The binder covered a largely hydrophobic patch on a bacterial chorismate mutase, made up of an exposed β-strand, the loops at either end of it, and parts of a neighbouring strand and helix.

Target sequence: MAVRAIRGATQLDVDEREHLFARTRELVAEVLAQNEVDTEALISVVFTCTPDLTSDFPAAAAREMGLGDVPLLCAVEIAVPHALPRVVRLMAHADLDVPRGAVRHVYLHGATALRRDLAQ

Starting minibinder, 91 residues: GARSVRIVARVVGADGDNRLVRLEVFDADTDELLATFYLAFSKKQRAQPLHLDLFFPDGSYLTANARLEPEDEDGDDLRVTVEDQTYYPRS

In silico complex, binder last:
């Protein structure tokens, strides 16, 4: 059993609270499912948003889906004009019994474009 | 009773233009370590606003807004200022 970092990202179509919550819940659920993470093994989640997202905190969506026992942090990404817009990223730390290379990182919707950077 | 936190940041590595930062959240009264976070903090960035959600085993929770910034011009030392925090006891 070792602490592993799991990365994820999704993209929103629009900066509206309900949509942000739906896409954040989808991302978190997929991270937990693909890595078979028991929520008791989840140590912390850091969310980041591109600066064009201001409707609400992604952490609030995670709390509503039952991750309130997990420390949650939100931060903003620096404004880079050519960066992919409307992205919610996360980094989750969890106790997992897998090698680092076996961790399943999750990229959804338009954020799949970011997966190629990790494959290298 | 009421709870409050303090947050300490350290540079623990570098990756290009990013500092790799470990944030440690302590109970301000007992000094118990409550949470640890790792994040990247760009060397080009003057400040990083942070929003913390922290639940306790008894069902109470705390939210905080904080600000991470370099302590001096060189950027080797970091400061976290907790700008506000609210503790919600179990109802």
């Amino acid at each position: 059993m070792a602490v592993r970092a799991i990365r994820g990202a999704t993209q929103l179509d629009v900066d509206e609270r309900e949509h942000l919550f739906a896409r954040t819940r989808e991302l978190v659920a997929e991270v937990l499912a693909q890595n078979e993470v028991d929520t008791e093994a989840l140590i912390s989640v850091v969310f980041t948003c591109t600066p064009d997202l201001t409707s609400d905190f992604p952490a609030a969506a995670a709390r509503e889906m039952g991750l309130g026992d997990v420390p949650l942090l939100c931060a903003v990404e620096i404004a880079v004009p050519h960066a992919l817009p409307r992205v919610v990223r996360l980094m989750a730390h969890a106790d997992l019994d897998v090698p680092r290379g076996a961790v399943r990182h999750v990229y959804l919707h338009g954020a799949t474009a970011l997966r190629r950077d990790l494959a290298q | 009773g009421a709870r409050s936190v303090r947050i300490v940041a350290r540079v623990v590595g570098a990756d290009g233009d990013n500092r790799l930062v470990r944030l440690e959240v302590f109970d301000a009264d007992t000094d118990e370590l409550l949470a640890t976070f790792y994040l990247a903090f760009s060397k080009k960035q003057r400040a990083q606003p942070l929003h913390l959600d922290l639940f306790f085993p008894d069902g109470s929770y705390l939210t905080a807004n904080a600000r991470l910034e370099p302590e001096d011009e060189d950027g080797d030392d970091l400061r976290v200022t907790v700008e506000d925090q609210t503790y919600y006891p179990r109802s």

All structures and outcomes here were predicted by a model rather than measured, and real binding may differ.

In the starting model, the binder's fourth strand paired with the exposed target strand through backbone hydrogen bonds, from binder H51 to target C74 and from binder D53 to target L72. The binder's third strand added side-chain packing alongside. Each design was made by substitution in the working design, meaning the best binder so far, and was compared with it.

## Design 1: V12I and Q48L

V12I in the first strand and Q48L in the fourth together underperformed the starting binder by a wide margin in silico. V12 had made no lasting contact with the target, whereas Q48 had rested against target A75 and V76 and hydrogen-bonded to the V76 backbone. The variant could not be placed reliably on the target. A leucine side chain cannot form that bond, a plausible cause, although this design alone could not separate the two substitutions.

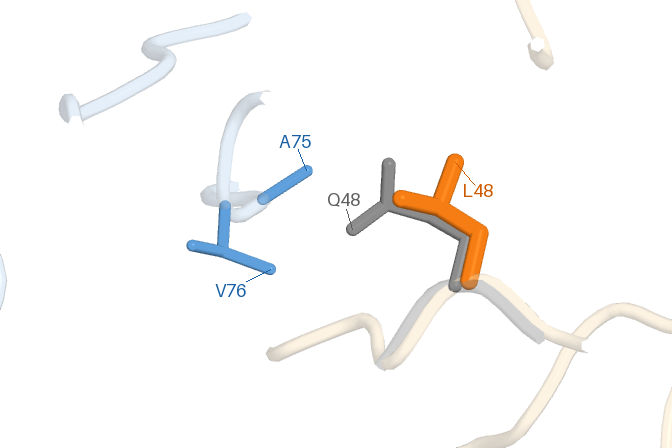
Q48L beside target A75 and V76, with the old side chain in gray, the new one in orange and target residues in blue. Each close-up shows one of several predicted models, with close polar atoms joined by dashes; the discussion ignores those that don't recur across predictions.

## Design 2: F37M and F55H

Combining F37M in the third strand with F55H in the fourth gave a design that greatly underperformed in silico. F37 had lain across target S44, V46, P71, L72 and L73, and F55 against target R63, G68 and D69. No dependable complex emerged. Flexible methionine and the more polar histidine may both be poor stand-ins for a broad hydrophobic ring, but neither was tested alone.

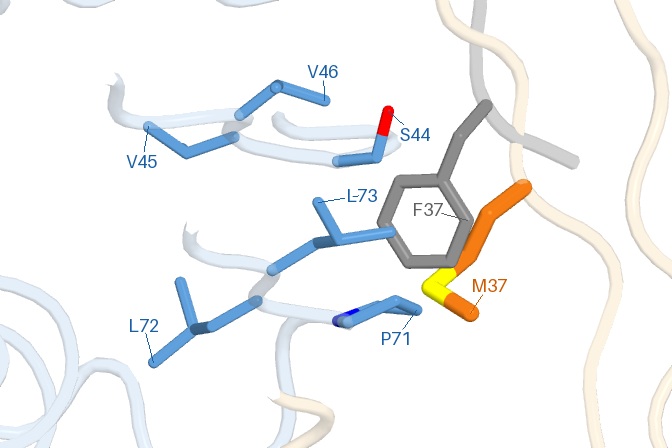
F37M with target S44, V45, V46, P71, L72 and L73.

## Design 3: Q45R

The loop substitution Q45R underperformed heavily in silico. Glutamine had leaned on target I78, and with arginine the binder's position became uncertain. A longer, charged side chain may have been a poor neighbour for that hydrophobic residue.

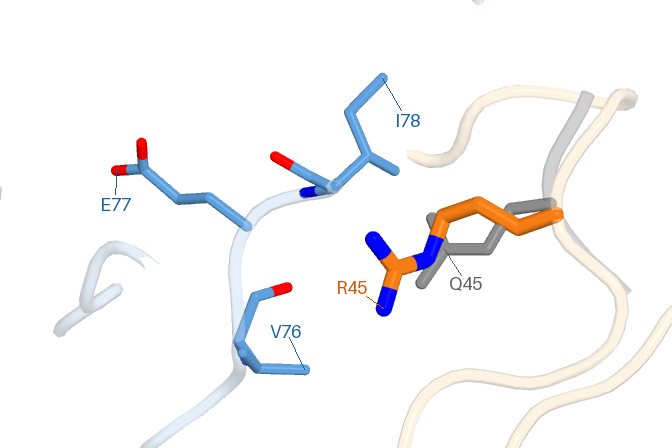
Q45R laid onto the working design's pose, near target V76, E77 and I78.

## Design 4: D76N

With D76N, which removed a negative charge from a loop, the binder underperformed in silico. D76 had no consistent partner on the target, yet the variant lacked a well-defined binding mode. The contacts did not explain this result.

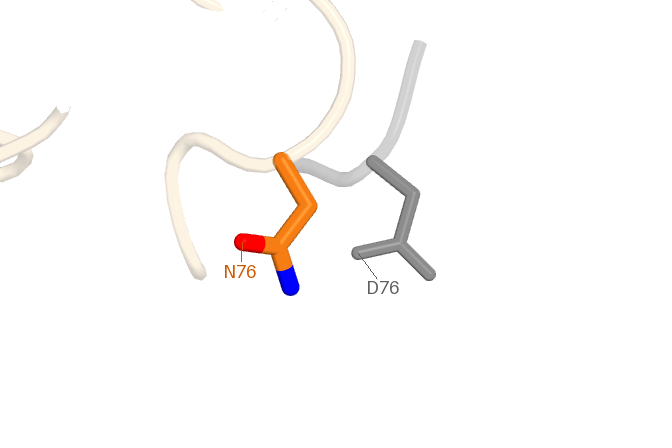
D76N, with no target residue close enough to be drawn.

## Design 5: A35I

A35I, in the third strand, strongly underperformed the working design in silico. The alanine methyl group had sat against target P71, and the model found no convincing placement for the isoleucine variant. Both side chains are hydrophobic, so the added bulk was the likelier problem.

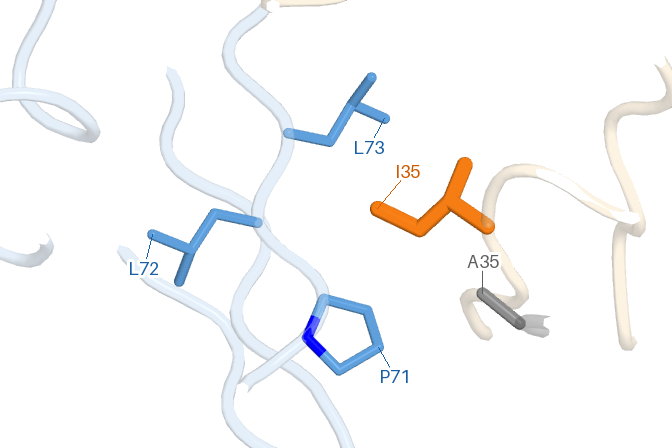
A35I beside target P71, L72 and L73.

## Design 6: L52I

The fourth-strand substitution L52I underperformed by a large margin in silico. Leucine had only grazed target L72 and L73, so lost contact hardly accounted for the unreliable complex that followed. Moving the side-chain branch closer to the backbone may have disturbed local packing between the two binder residues that paired with the target strand.

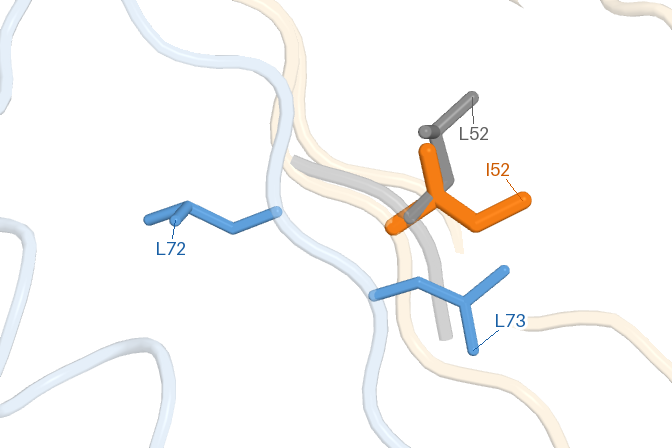
L52I next to target L72 and L73.

## Design 7: Q48L

Made on its own, Q48L underperformed severely in silico. Where glutamine had touched target A75 and V76 and bonded to the V76 backbone, leucine gave no trustworthy arrangement. This substitution was therefore enough to produce a loss like that of design 1, suggesting that the polar amide helped fasten this end of the strand.

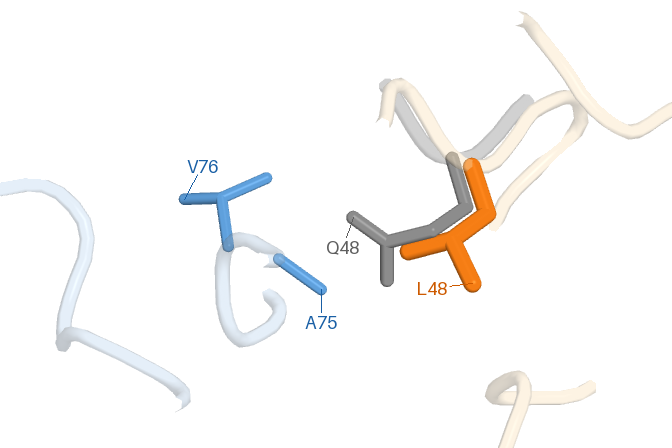
Q48L superimposed on the working design's pose, with target A75 and V76.

## Design 8: P89Y

P89Y, in a loop near the binder's C-terminus, underperformed in silico. The proline had not engaged the target in any steady way, and the tyrosine variant could not be positioned with confidence. Replacing proline loosens the backbone, but the interface itself offered no explanation.

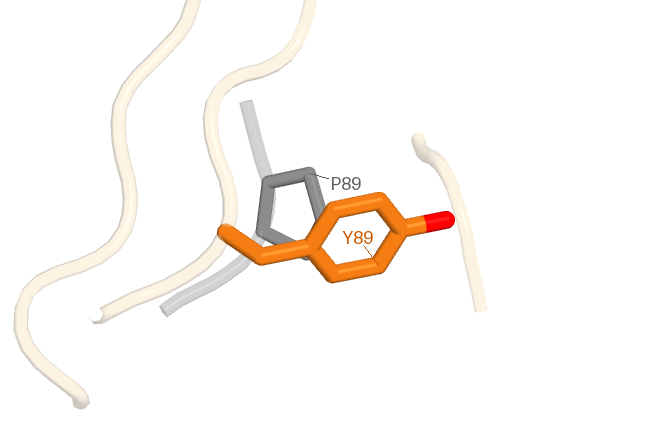
P89Y, with no target residue within drawing range.

## Design 9: D53I

A design carrying D53I in the fourth strand markedly underperformed in silico. D53 had formed a salt bridge with target R63, besides touching target L72 and pairing with its backbone. With isoleucine, the prediction settled on no clear complex. Isoleucine favors strands and can still form backbone bonds, so the missing negative charge was a likely cause.

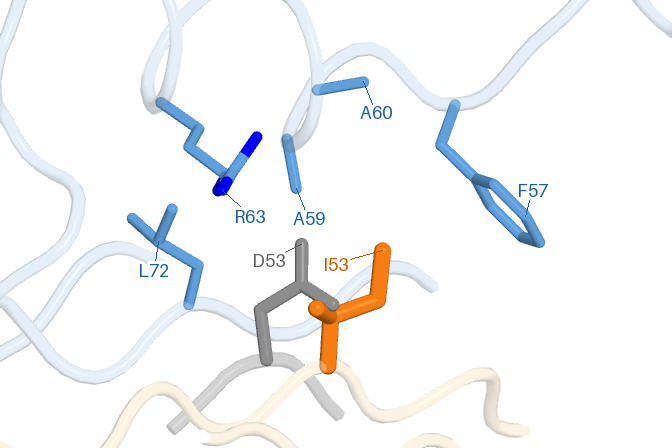
D53I among target F57, A59, A60, R63 and L72.

## Design 10: L54Q

One position further along the strand, L54Q greatly underperformed in silico. Leucine had nestled against target P71, and the glutamine variant had no reliable placement. The nonpolar proline ring was probably better matched by a hydrocarbon side chain than by an amide that needs hydrogen-bond partners.

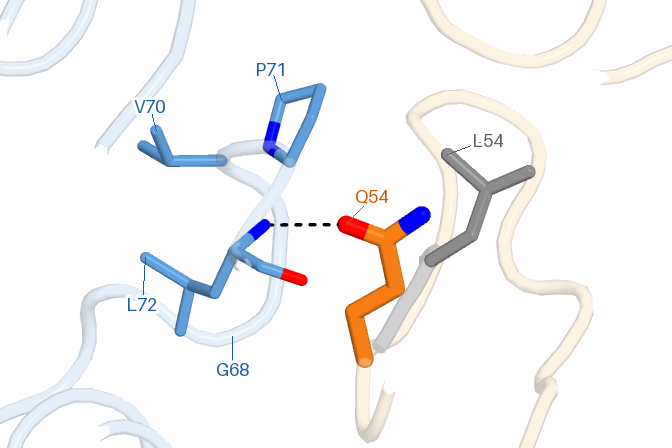
L54Q with target G68, V70, P71 and L72.

## Design 11: L50F and L52Y

L50F and L52Y put two aromatic rings on the fourth strand, and the design underperformed steeply in silico. L50 had pressed against target L73, while L52 had lightly brushed target L72 and L73. The new complex was too uncertain to interpret. The rings, on the same face of the strand, may have crowded each other or the target, though their separate effects remained unknown.

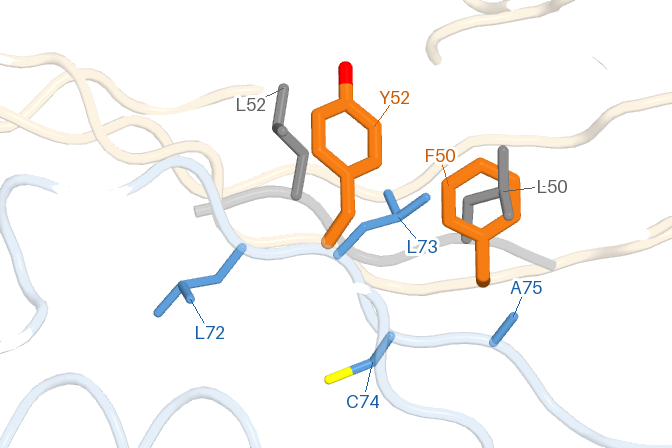
L50F and L52Y laid onto the working design's pose, beside target L72, L73, C74 and A75.

## Design 12: F56Y

F56Y, further along the fourth strand, outperformed the working design by a wide margin in silico. Neither phenylalanine nor tyrosine kept up any contact with the target, so the contacts left the gain unexplained. The added hydroxyl might have steadied the binder's own fold or suited a partly exposed position. This variant replaced the starting binder as the working design.

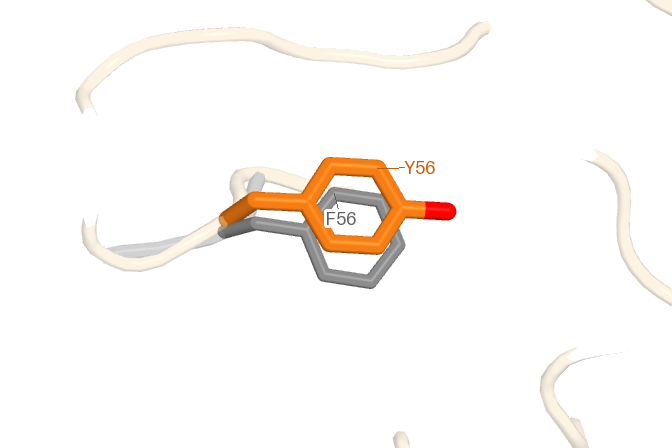
F56Y, with no target residue near enough to be shown.

## Design 13: L50R

Added to the F56Y binder, L50R sharply underperformed in silico. The fourth-strand leucine had met target L73, and arginine left the binding mode unresolved. Burying a charge against a hydrophobic side chain is costly. Together with design 11, this hinted that the position suited a nonpolar residue of moderate size.

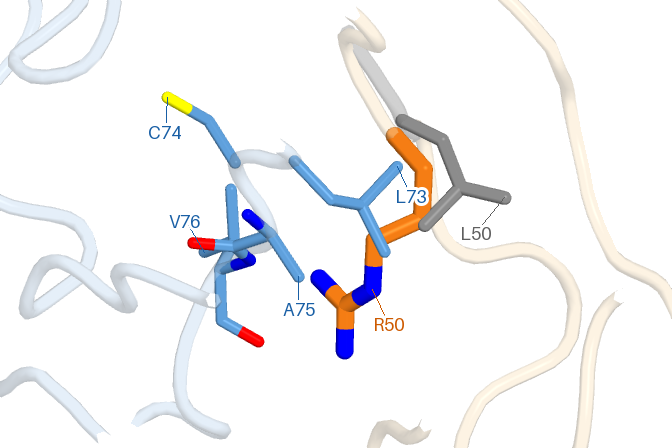
L50R overlaid on the working design's pose, with target L73, C74, A75 and V76.

## Design 14: P49Q

With P49Q near the start of the fourth strand, the binder underperformed heavily in silico. The proline ring had rested on target V76, and no credible complex was predicted with glutamine. Proline may have supplied both a compact nonpolar contact and a backbone restraint that oriented binder Q48 beside it.

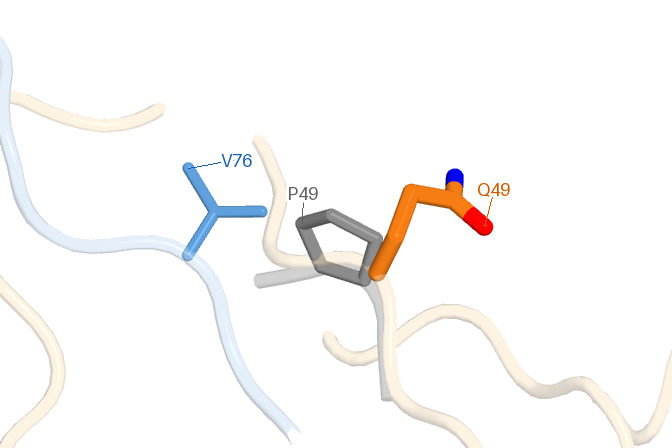
P49Q next to target V76.

## Design 15: D53G

D53G removed a fourth-strand side chain altogether and underperformed by a large margin in silico. Glycine could reproduce neither the salt bridge to target R63 nor any side-chain packing against target L72, and the binder's placement became doubtful. Its flexibility may also have loosened the strand pairing, but the feature shared with D53I was the loss of the carboxylate.

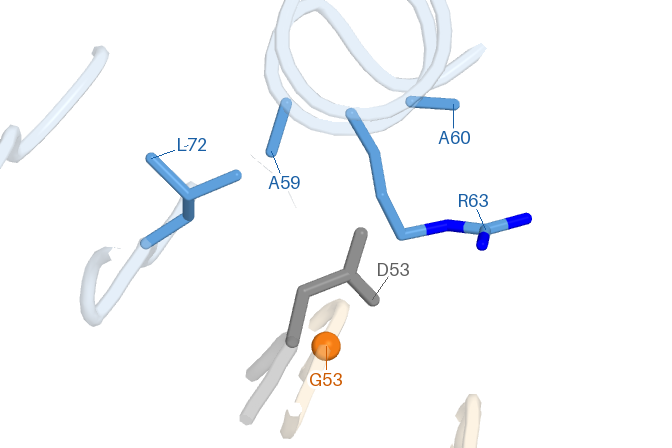
D53G with target A59, A60, R63 and L72.

## Design 16: D53E and E83T

D53E in the fourth strand and E83T in the sixth together outperformed the working design in silico. E53 kept the salt bridge to target R63, along with the packing and backbone bond to target L72, and it now also lay against target A59 and R63. Binder position 83 had no persistent target contact before or after.

Glutamate's extra methylene group plausibly extended its reach toward the target helix while preserving the charge that isoleucine and glycine had lacked. Neither substitution was made alone, however, so the gain could only be assigned to the pair. Both were carried forward.

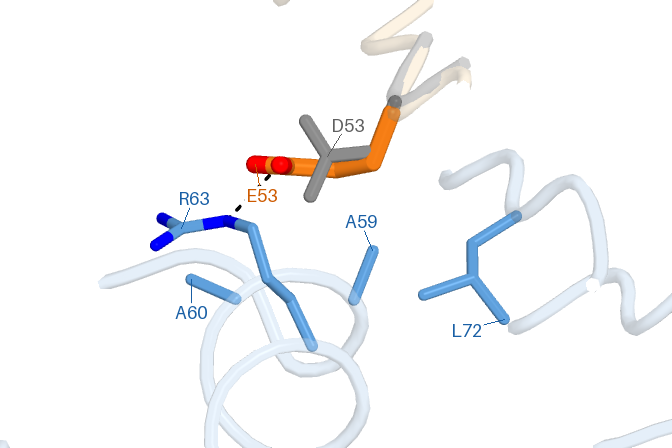
D53E beside target A59, A60, R63 and L72.

## The resulting binder

Design 16, carrying F56Y, D53E and E83T, was the best overall. It far outperformed the starting binder in silico, and its interface was predicted with confidence.

Final sequence: GARSVRIVARVVGADGDNRLVRLEVFDADTDELLATFYLAFSKKQRAQPLHLELFYPDGSYLTANARLEPEDEDGDDLRVTVTDQTYYPRS

The strand pairing persisted, while some contacts made by unchanged residues differed from the start. Binder L23 met target L73, binder Y61 met target R63, and binder K44 took over from S42 and Q45 against target I78.

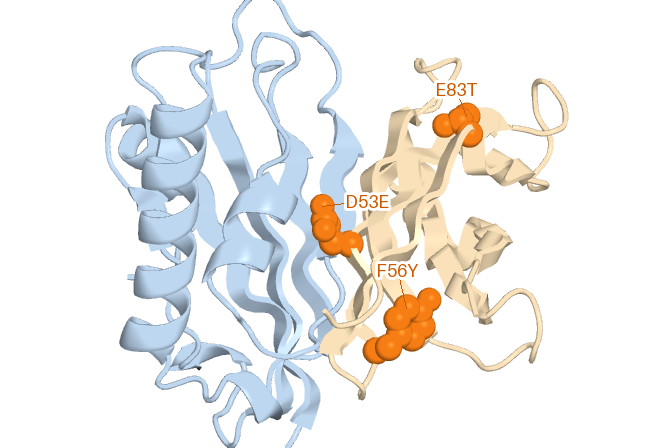
The whole final complex, with the target in pale blue, the binder in pale orange and side chains that differ from the start as orange spheres.

## What this target wants from a binder

The predictions favored a binder strand paired with the backbone of target L72 and C74, with a polar anchor toward each end. One was glutamine at binder position 48, bonding to the backbone of target V76. The other was an acidic residue at binder position 53 facing target R63, with glutamate in the best design.

Around these anchors, the models favored closely fitted nonpolar side chains on the binder: a small A35 and a leucine at 54 against target P71, P49 against target V76, and L50 against target L73. Binder F37 spanned the central patch and binder F55 lay against target R63 and D69, although those two rings were only tested together. Tyrosine was preferred at binder position 56 despite having no steady partner on the target.

The predictions argued against removing either anchor, adding bulk at binder position 35, putting polar or charged side chains at 49, 50 or 54, and introducing arginine at 45 or paired aromatic rings at 50 and 52. Even isoleucine in place of binder L52 was strongly disfavored, so side-chain shape along the pairing strand appeared to matter as well as hydrophobicity.